Minibinder variants against Streptomyces RidA

The target was the enamine deaminase RidA from Streptomyces, a YjgF/YER057c/UK114 family protein that clears reactive enamine intermediates. The site was a stretch of helices and adjoining loops, with small and aliphatic side chains bordered by charged ones.

Target sequence: MTGEISRINPDQLHPTPGCHHITVVEAGRTAFLAGQCPLDRCGALVGPGDLDAQIDQVAANAVLALAAVGAEPSRVVRSVIYMVSDDVTDLGAAWRRLTASVIGPAFTTASTLLGVARLSFPGQLIEVDLTAALPG

Starting binder, 86 residues: MSRVERFAEQLKRFIQKYADRLVEQHGENFNREVAEDAYERYVRVLKIVKGLLKDAGEDPEEVDEIYEEMKARMKAALERKLEEAQ

Backbone model:
Amino acid sequence: MTGEISRINPDQLHPTPGCHHITVVEAGRTAFLAGQCPLDRCGALVGPGDLDAQIDQVAANAVLALAAVGAEPSRVVRSVIYMVSDDVTDLGAAWRRLTASVIGPAFTTASTLLGVARLSFPGQLIEVDLTAALPG
Amino acid sequence: MSRVERFAEQLKRFIQKYADRLVEQHGENFNREVAEDAYERYVRVLKIVKGLLKDAGEDPEEVDEIYEEMKARMKAALERKLEEAQ
């Protein structure tokens, strides 16, 4: 009941590639994670120029951030992926690697993928913003 | 239970769901190459998590033990899916 998550794709809308058009959360605690960046514990960028390494670091950081509040990636109810690129093939590659990662369930909900001109850390190519519904 | 133990329990549930999703996504195209690629990607991220936990001061022997257990569990789950696909 509390914190129950419903994922809805109305039949009148286009099929989605693993995410859902709508995610509904019953009343409960919500955790808003800061954007997860491809930084190591000391704050240094991992994998300059290496999108795959940056994605892997973000996935590792995100799974630990979620664990800190007792949330599995399946408790994520909203996700936004920011990628430095104007090339849809790069965006698709990031989507596929993130959905196949340990945090892949985070992208079965209401998800947005954006190409952006720049992220805040020099050499940063990817950032993931997650919101989770905490269990009771 | 320690933070590392709570994380490990979450991973056990994830592993089964991940293997199920992989087969569902690939259908008849699920094969050993797909499973091995998925395992390698899983291990790459798990190695990063191991490093982060050790850098944060978690017990390195506990972290190593859980790392090896979770690798073995994922491999076993993927092998079971390969056997089912035959």
């Amino acid at each position: 009941m509390t914190g129950e998550i419903s994922r809805i794709n109305p039949d009148q809308l286009h099929p989605t590639p693993g995410c859902h058009h709508i995610t509904v959360v019953e009343a409960g605690r919500t955790a808003f994670l800061a954007g997860q960046c491809p930084l190591d514990r000391c704050g240094a960028l991992v994998g300059p120029g290496d999108l795959d390494a940056q994605i892997d670091q973000v996935a590792a950081n995100a799974v630990l951030a979620l664990a800190a509040v007792g949330a599995e990636p399946s408790r994520v109810v909203r996700s936004v992926i920011y990628m430095v690129s104007d090339d849809v093939t790069d965006l698709g590659a990031a989507w596929r690697r993130l959905t196949a990662s340990v945090i892949g369930p985070a992208f079965t909900t209401a998800s947005t993928l954006l190409g952006v001109a720049r992220l805040s850390f020099p050499g940063q190519l990817i950032e993931v913003d997650l919101t989770a519904a905490l269990p009771g | 239970m320690s933070r590392v133990e709570r994380f490990a329990e979450q991973l056990k549930r994830f592993i089964q769901k991940y293997a199920d999703r992989l087969v569902e996504q690939h259908g008849e195209n699920f094969n050993r190459e797909v499973a091995e690629d998925a395992y390698e990607r899983y291990v790459r991220v798990l190695k990063i998590v191991k490093g982060l936990l050790k850098d944060a001061g978690e017990d390195p022997e506990e972290v190593d033990e859980i790392y090896e257990e979770m690798k073995a569990r994922m491999k076993a789950a993927l092998e079971r899916k390969l056997e089912e696909a035959q």

All structures were computed, and every statement about binding came from a prediction, not a measurement.

In the starting model, binder helix 1 ran past target Val63, Glu72 and the segment from Thr99 to Pro105, while helix 2 lay along the target helix bearing Asp56, Ala60 and Leu64. Each step edited the reference, meaning the best design so far, and was compared with it.

Step 1. Gln10Met replaced a helix 1 residue resting against target Glu72, and Ile48Met replaced a helix 2 residue touching target Asp56, Gln57 and Ala60. The pair was predicted to impair binding and was dropped. The variant could not be placed reliably on the target, so contacts offered no explanation and neither edit could be singled out.

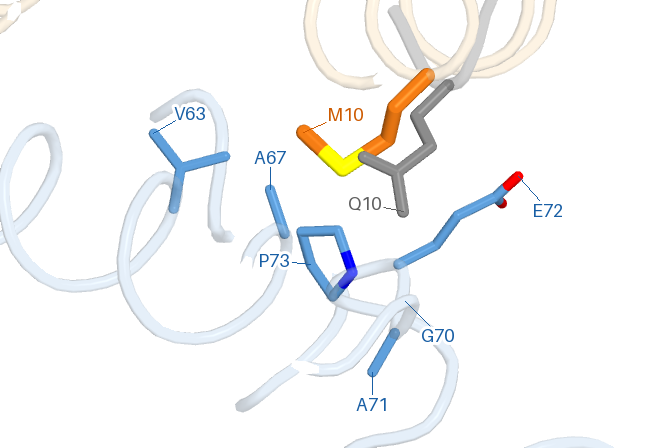
Gln10Met near target Val63, Ala67 and Glu72, with the old side chain gray, the new one orange and target residues blue. Throughout, dashed lines are the polar contacts of just the one model drawn; the text counts only contacts that most of the models share.

Step 2. Tyr18Lys in helix 1 came with Asp55Leu in helix 2. The tyrosine had hydrogen-bonded to the backbone of target Ala100, and the aspartate had touched target Arg41. Together the edits were predicted to impair binding greatly, and the reference stood. No dependable pose emerged. Losing an aromatic ring, or an acid beside an arginine, could each have contributed.

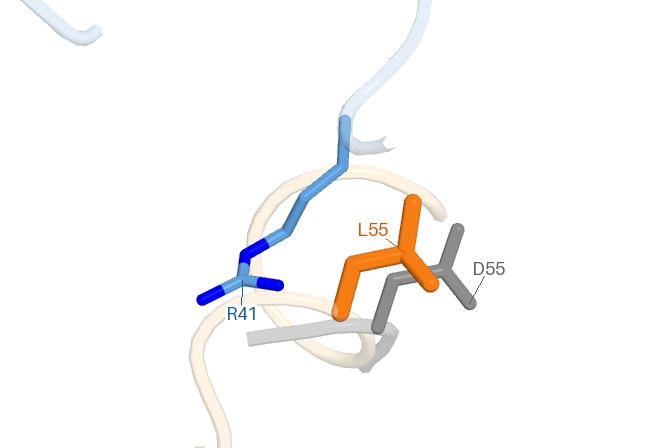
Asp55Leu beside target Arg41, with the variant laid onto the earlier design's pose.

Step 3. Val45Ala shortened a helix 2 side chain seated among target Asp56, Ala59, Ala60 and Val102, while Pro60Lys changed a helix 3 residue with no lasting target contact. This variant was predicted to impair binding severely and was discarded. Its placement was uncertain. Lost hydrophobic packing at binder position 45 was a plausible cause, though an effect of the proline edit on the fold could not be excluded.

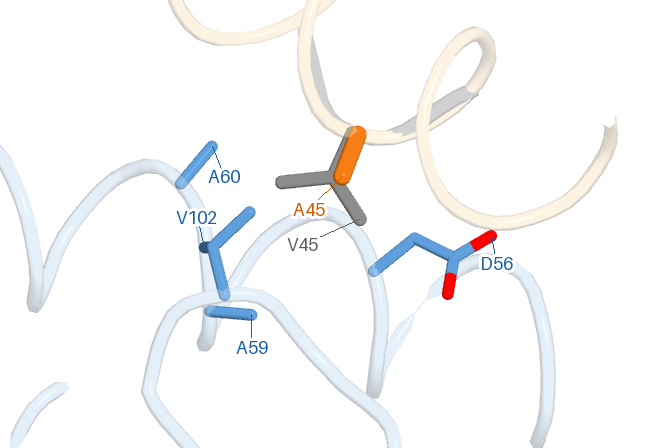
Val45Ala among target Asp56, Ala59, Ala60 and Val102, with the variant superposed on the earlier pose.

Step 4. Arg13Lys exchanged one basic residue for another in helix 1, where the arginine had formed a salt bridge with target Glu72. Predicted binding stayed about the same, and the arginine was retained. Lysine still touched Glu72 without the bridge, suggesting that this exact pairing added little.

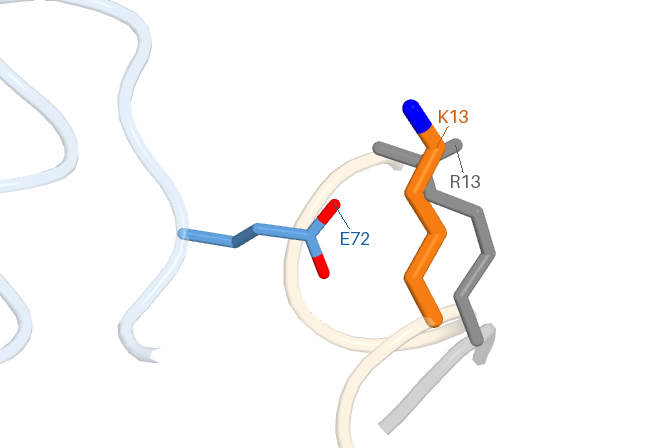
Arg13Lys next to target Glu72.

Step 5. Lys17Asn put a neutral amide in place of a helix 1 lysine that only grazed target Glu72 and Ser74. The edit left predicted binding essentially unchanged and was not adopted. Asparagine made no persistent contact, so one marginal side chain had apparently replaced another.

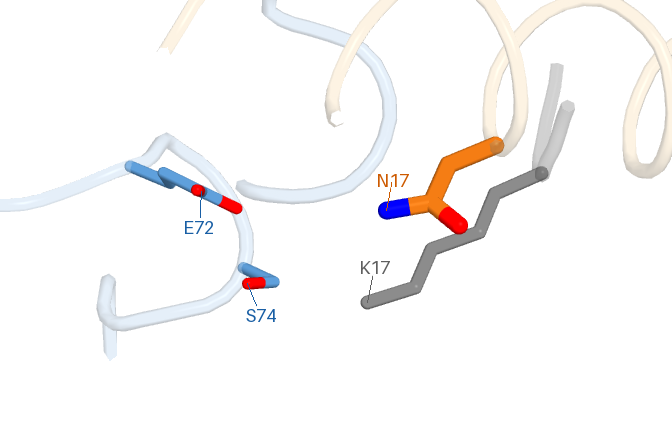
Lys17Asn near target Glu72 and Ser74.

Step 6. Lys17Asp reversed the charge of the same lysine at the fringe of target Glu72 and Ser74. It was predicted to improve binding greatly, and the variant became the reference. Aspartate hydrogen-bonded to both the backbone and side chain of target Ser74 and touched Glu72 and Pro105. Nearby, binder Phe14 moved from target Val102 and Pro105 to Val63, and binder Gln10 gained a hydrogen bond to Glu72. A short carboxylate is a good hydrogen-bond acceptor, and it may have settled helix 1 in a way that the neutral amide had not.

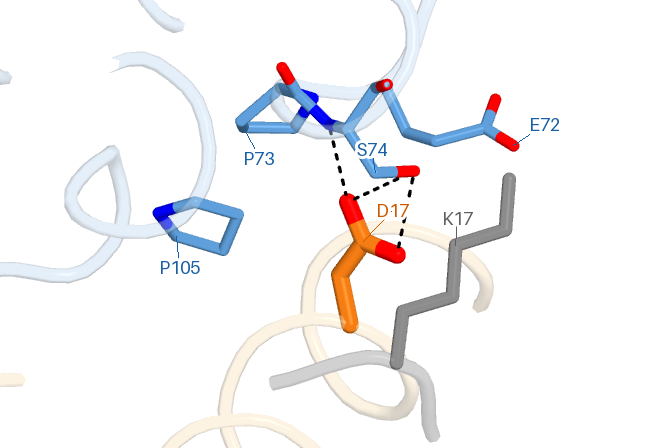
Lys17Asp with target Glu72, Pro73, Ser74 and Pro105, the old binder laid onto the new pose.

Step 7. Asp17Lys removed the carboxylate bonded to target Ser74, and Gly57Asp changed a binder loop residue that had no regular target partner. The combination was predicted to impair binding sharply and was set aside. Lysine formed a salt bridge with target Glu72, but the Ser74 bonds were gone, and binder Asp57 made no stable contact. Undoing the previous step was probably enough to explain the loss, although the loop edit was not tested alone.

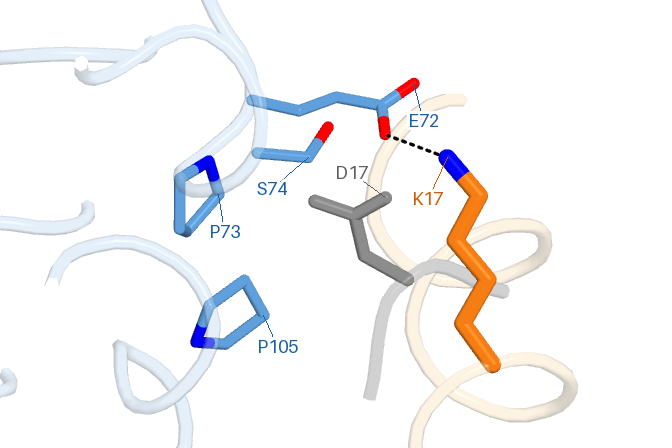
Asp17Lys facing target Glu72, Pro73, Ser74 and Pro105.

Step 8. Asn31Asp altered a binder loop residue without sustained target contact, and Leu52Phe enlarged a helix 2 residue lodged among target Asp40, Arg41, Ala60 and Leu64. These edits were predicted to impair binding greatly, so neither was kept. The modelled arrangement was unreliable. A rigid ring may have been too bulky for that spot, but the two effects could not be separated.

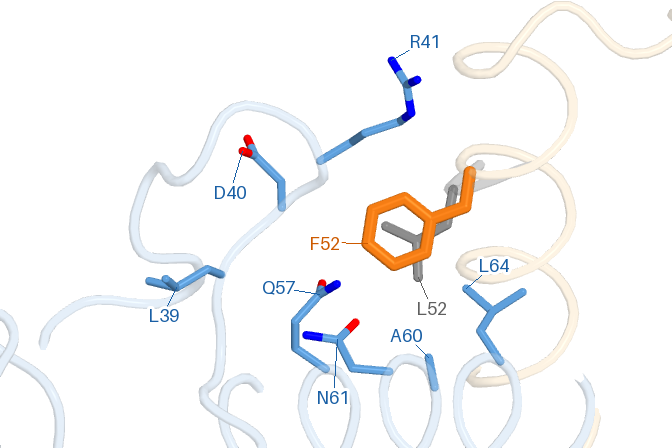
Leu52Phe amid target Asp40, Arg41, Ala60 and Leu64.

Step 9. Arg21Tyr changed a helix 1 residue that lay against target Pro105 and Thr108 in the reference. The edit was predicted to improve binding by a wide margin and was carried forward with Asp17. Tyrosine kept those neighbours, added target Thr99 and Gly104, and hydrogen-bonded to the Thr99 backbone, although a few contacts elsewhere on helix 1 lapsed. Its flat ring probably covered the glycine and proline surface better than a flexible, charged chain had.

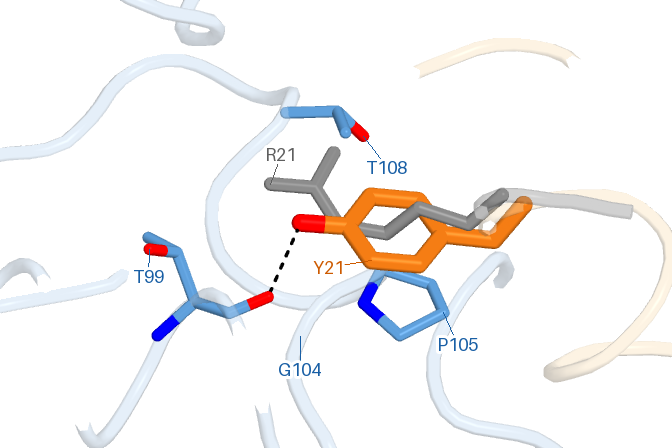
Arg21Tyr against target Thr99, Gly104, Pro105 and Thr108.

Step 10. Ile48Glu introduced an acid into helix 2, where isoleucine had leaned on target Asp56, Gln57 and Ala60. It was predicted to impair binding, and isoleucine stayed. Glutamate only skimmed those residues. The likely costs were lost nonpolar packing and a negative charge brought near Asp56.

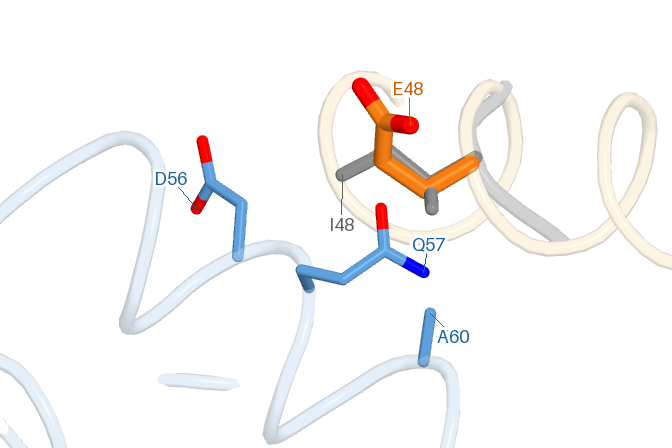
Ile48Glu beside target Asp56, Gln57 and Ala60.

Step 11. Tyr18Glu replaced the helix 1 tyrosine that hydrogen-bonded to the backbone of target Ala100 and covered Ser101 and Val102. The change was predicted to impair binding heavily and was not retained. Glutamate kept only the Val102 contact. Loss of the ring, loss of the hydrogen bond and the added charge were all possible causes, and this step could not distinguish them.

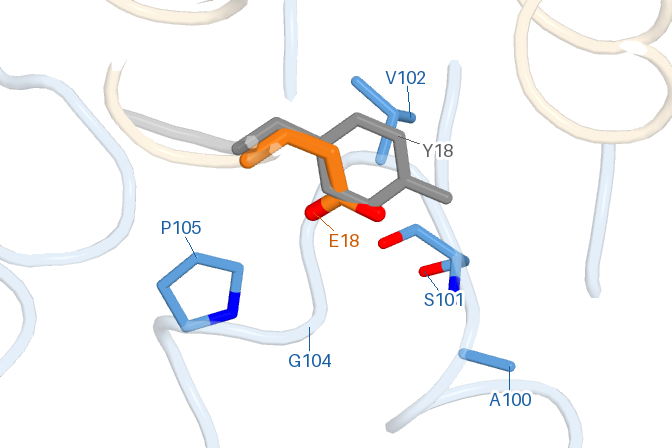
Tyr18Glu near target Ala100, Ser101 and Val102.

Step 12. Phe14Arg changed a helix 1 residue nestled among target Val63, Leu66, Ala67, Ala71, Glu72 and Pro73. Arginine was predicted to impair binding greatly, leaving the reference in place. It still reached Val63, Ala67 and Pro73 and hydrogen-bonded to the Ala71 backbone. That bond presumably could not repay the cost of taking a charged group out of water and into a mostly hydrophobic patch.

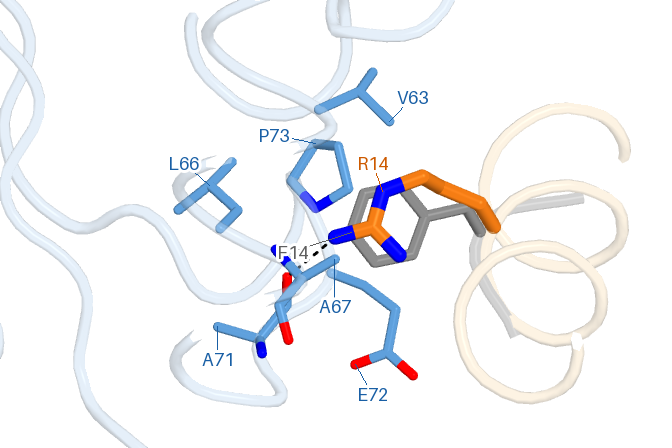
Phe14Arg among target Val63, Leu66, Ala67, Ala71 and Pro73.

Step 13. Asp17Val and Tyr21Asp altered the helix 1 residues that hydrogen-bonded to target Ser74 and Thr99, respectively. The pair was predicted to impair binding severely and was dropped. Both new side chains made only glancing contact, and binder Phe14 and Tyr18 lost some of their interactions too. The helix seemed to have loosened more broadly, though each edit's share was unknown.

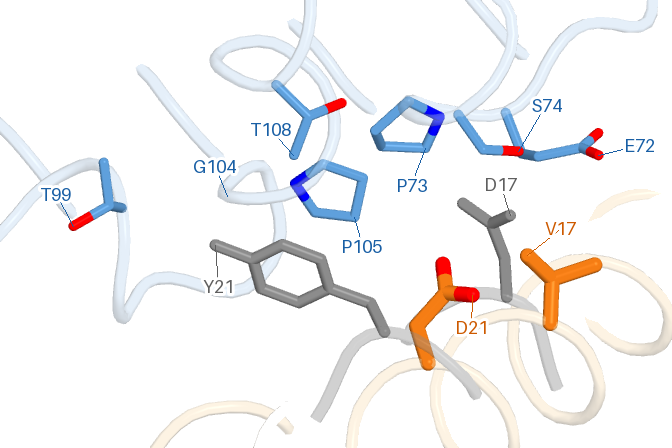
Asp17Val and Tyr21Asp with target Glu72, Ser74, Thr99 and Pro105.

Step 14. Gln10Phe and Phe14Leu were made one turn apart on helix 1. The glutamine had touched target Ala67 and Gly70, and the phenylalanine had occupied the patch around target Val63, Leu66 and Pro73. Together they were predicted to improve binding, and both entered the reference. Binder Phe10 spread over target Leu66, Ala67, Gly70, Ala71 and Glu72, while binder Leu14 met target Val63, Pro73 and Val102. Binder Arg13 also gained a hydrogen bond to the Gly70 backbone. The pair probably covered the nonpolar surface more fully, but neither edit could take the credit alone.

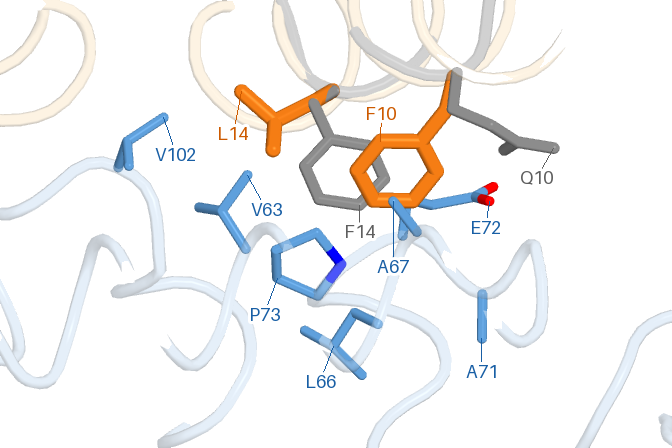
Gln10Phe and Phe14Leu near target Val63, Leu66, Ala67, Pro73 and Val102.

Step 15. Asp17Lys, now made alone, removed the aspartate that bonded to target Ser74 while sitting close to the similarly charged Glu72. Predicted binding hardly moved, and the aspartate remained. Lysine merely touched Ser74. The contacts did not explain the contrast with steps 6 and 7. Perhaps the newer residues at binder positions 10, 14 and 21 held the helix well enough to make the Ser74 bonds dispensable.

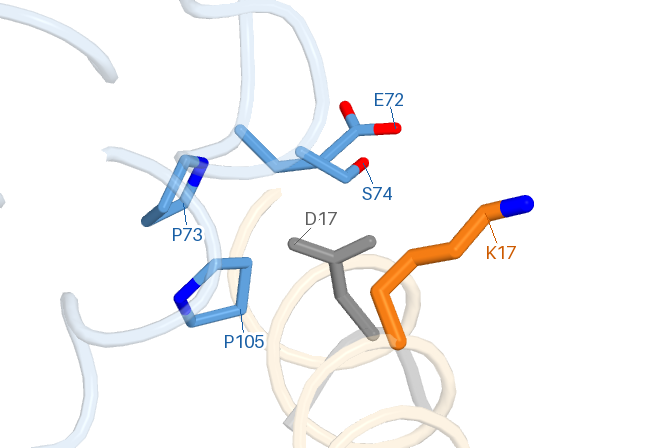
Asp17Lys alongside target Glu72, Pro73, Ser74 and Pro105.

Step 16. Leu52Met placed an unbranched side chain on helix 2, where leucine had contacted target Asp40, Arg41, Ala60 and Leu64. Binding was predicted to be much the same, so the reference held. Methionine kept Leu64 and reached target Asn61 in place of the others. Its flexibility may have allowed a different but comparable fit.

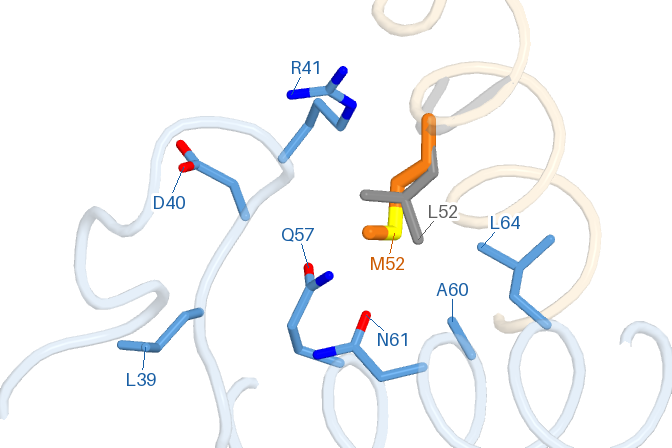
Leu52Met amid target Asp40, Arg41, Ala60, Asn61 and Leu64.

Step 17. Val49Ile added a carbon to a helix 2 residue lying on target Ala60, Val63 and Leu64. No appreciable change in binding was predicted, and valine was kept. Isoleucine retained Ala60 and Val63 but lost Leu64, and binder Leu52 lost touch with Ala60. The extra bulk appeared to be tolerated without improving the fit.

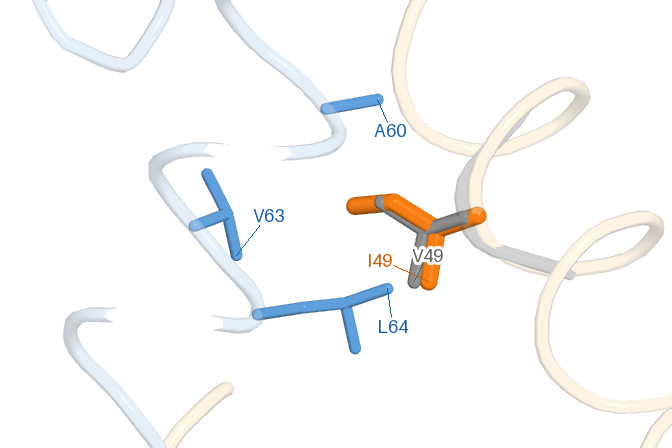
Val49Ile against target Ala60, Val63 and Leu64.

Step 18. Tyr18Phe removed the hydroxyl from the helix 1 tyrosine that bonded to the backbone of target Ala100 and rested on Ser101 and Val102. The edit was predicted to leave binding about level and was not taken up. Phenylalanine preserved the packing without the hydrogen bond. Read with step 11, this suggested that an uncharged ring mattered more than the hydroxyl.

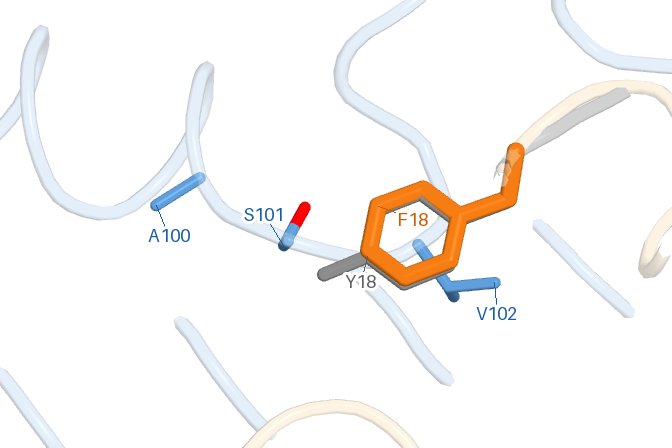
Tyr18Phe beside target Ala100, Ser101 and Val102.

The best design overall was the reference from step 14, carrying Gln10Phe, Phe14Leu, Lys17Asp and Arg21Tyr. These edits together were predicted to improve binding greatly over the start, and the interface was modelled with confidence.

Final binder: MSRVERFAEFLKRLIQDYADYLVEQHGENFNREVAEDAYERYVRVLKIVKGLLKDAGEDPEEVDEIYEEMKARMKAALERKLEEAQ

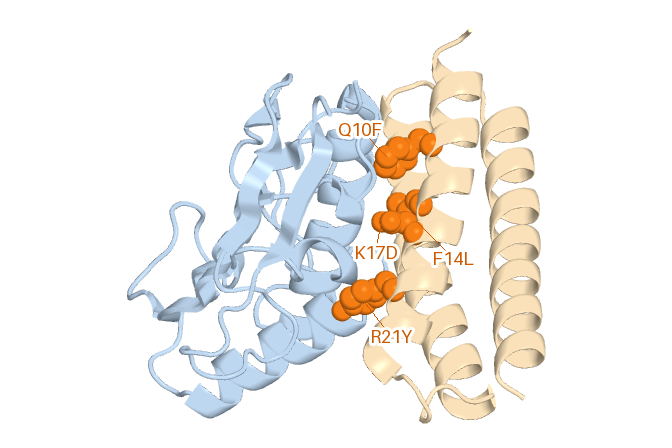
The whole final complex, with the target pale blue, the binder pale orange and side chains that differ from the start as orange spheres.

On binder helix 1, the predictions favored hydrophobic residues at positions 10 and 14, with phenylalanine and leucine the best pair tried for the target patch around Val63, Leu66, Ala67 and Pro73. They also favored an aromatic ring at position 18 over target Ser101 and Val102, and tyrosine at position 21 against target Thr99, Gly104 and Pro105. Aspartate at position 17, bonded to target Ser74, helped greatly in the starting background, although lysine did about as well in the final one. Position 13, beside target Glu72, accepted arginine or lysine.

On helix 2, the predictions favored keeping the medium-sized aliphatic residues Val45, Ile48, Val49 and Leu52 along the target helix around Ala60 and Leu64, with isoleucine tolerated at 49 and methionine at 52. They most clearly disfavored charge in place of nonpolar packing, as with arginine at 14 or glutamate at 18 or 48. Alanine at 45 and phenylalanine at 52 also looked unfavorable, but each was seen only alongside another edit.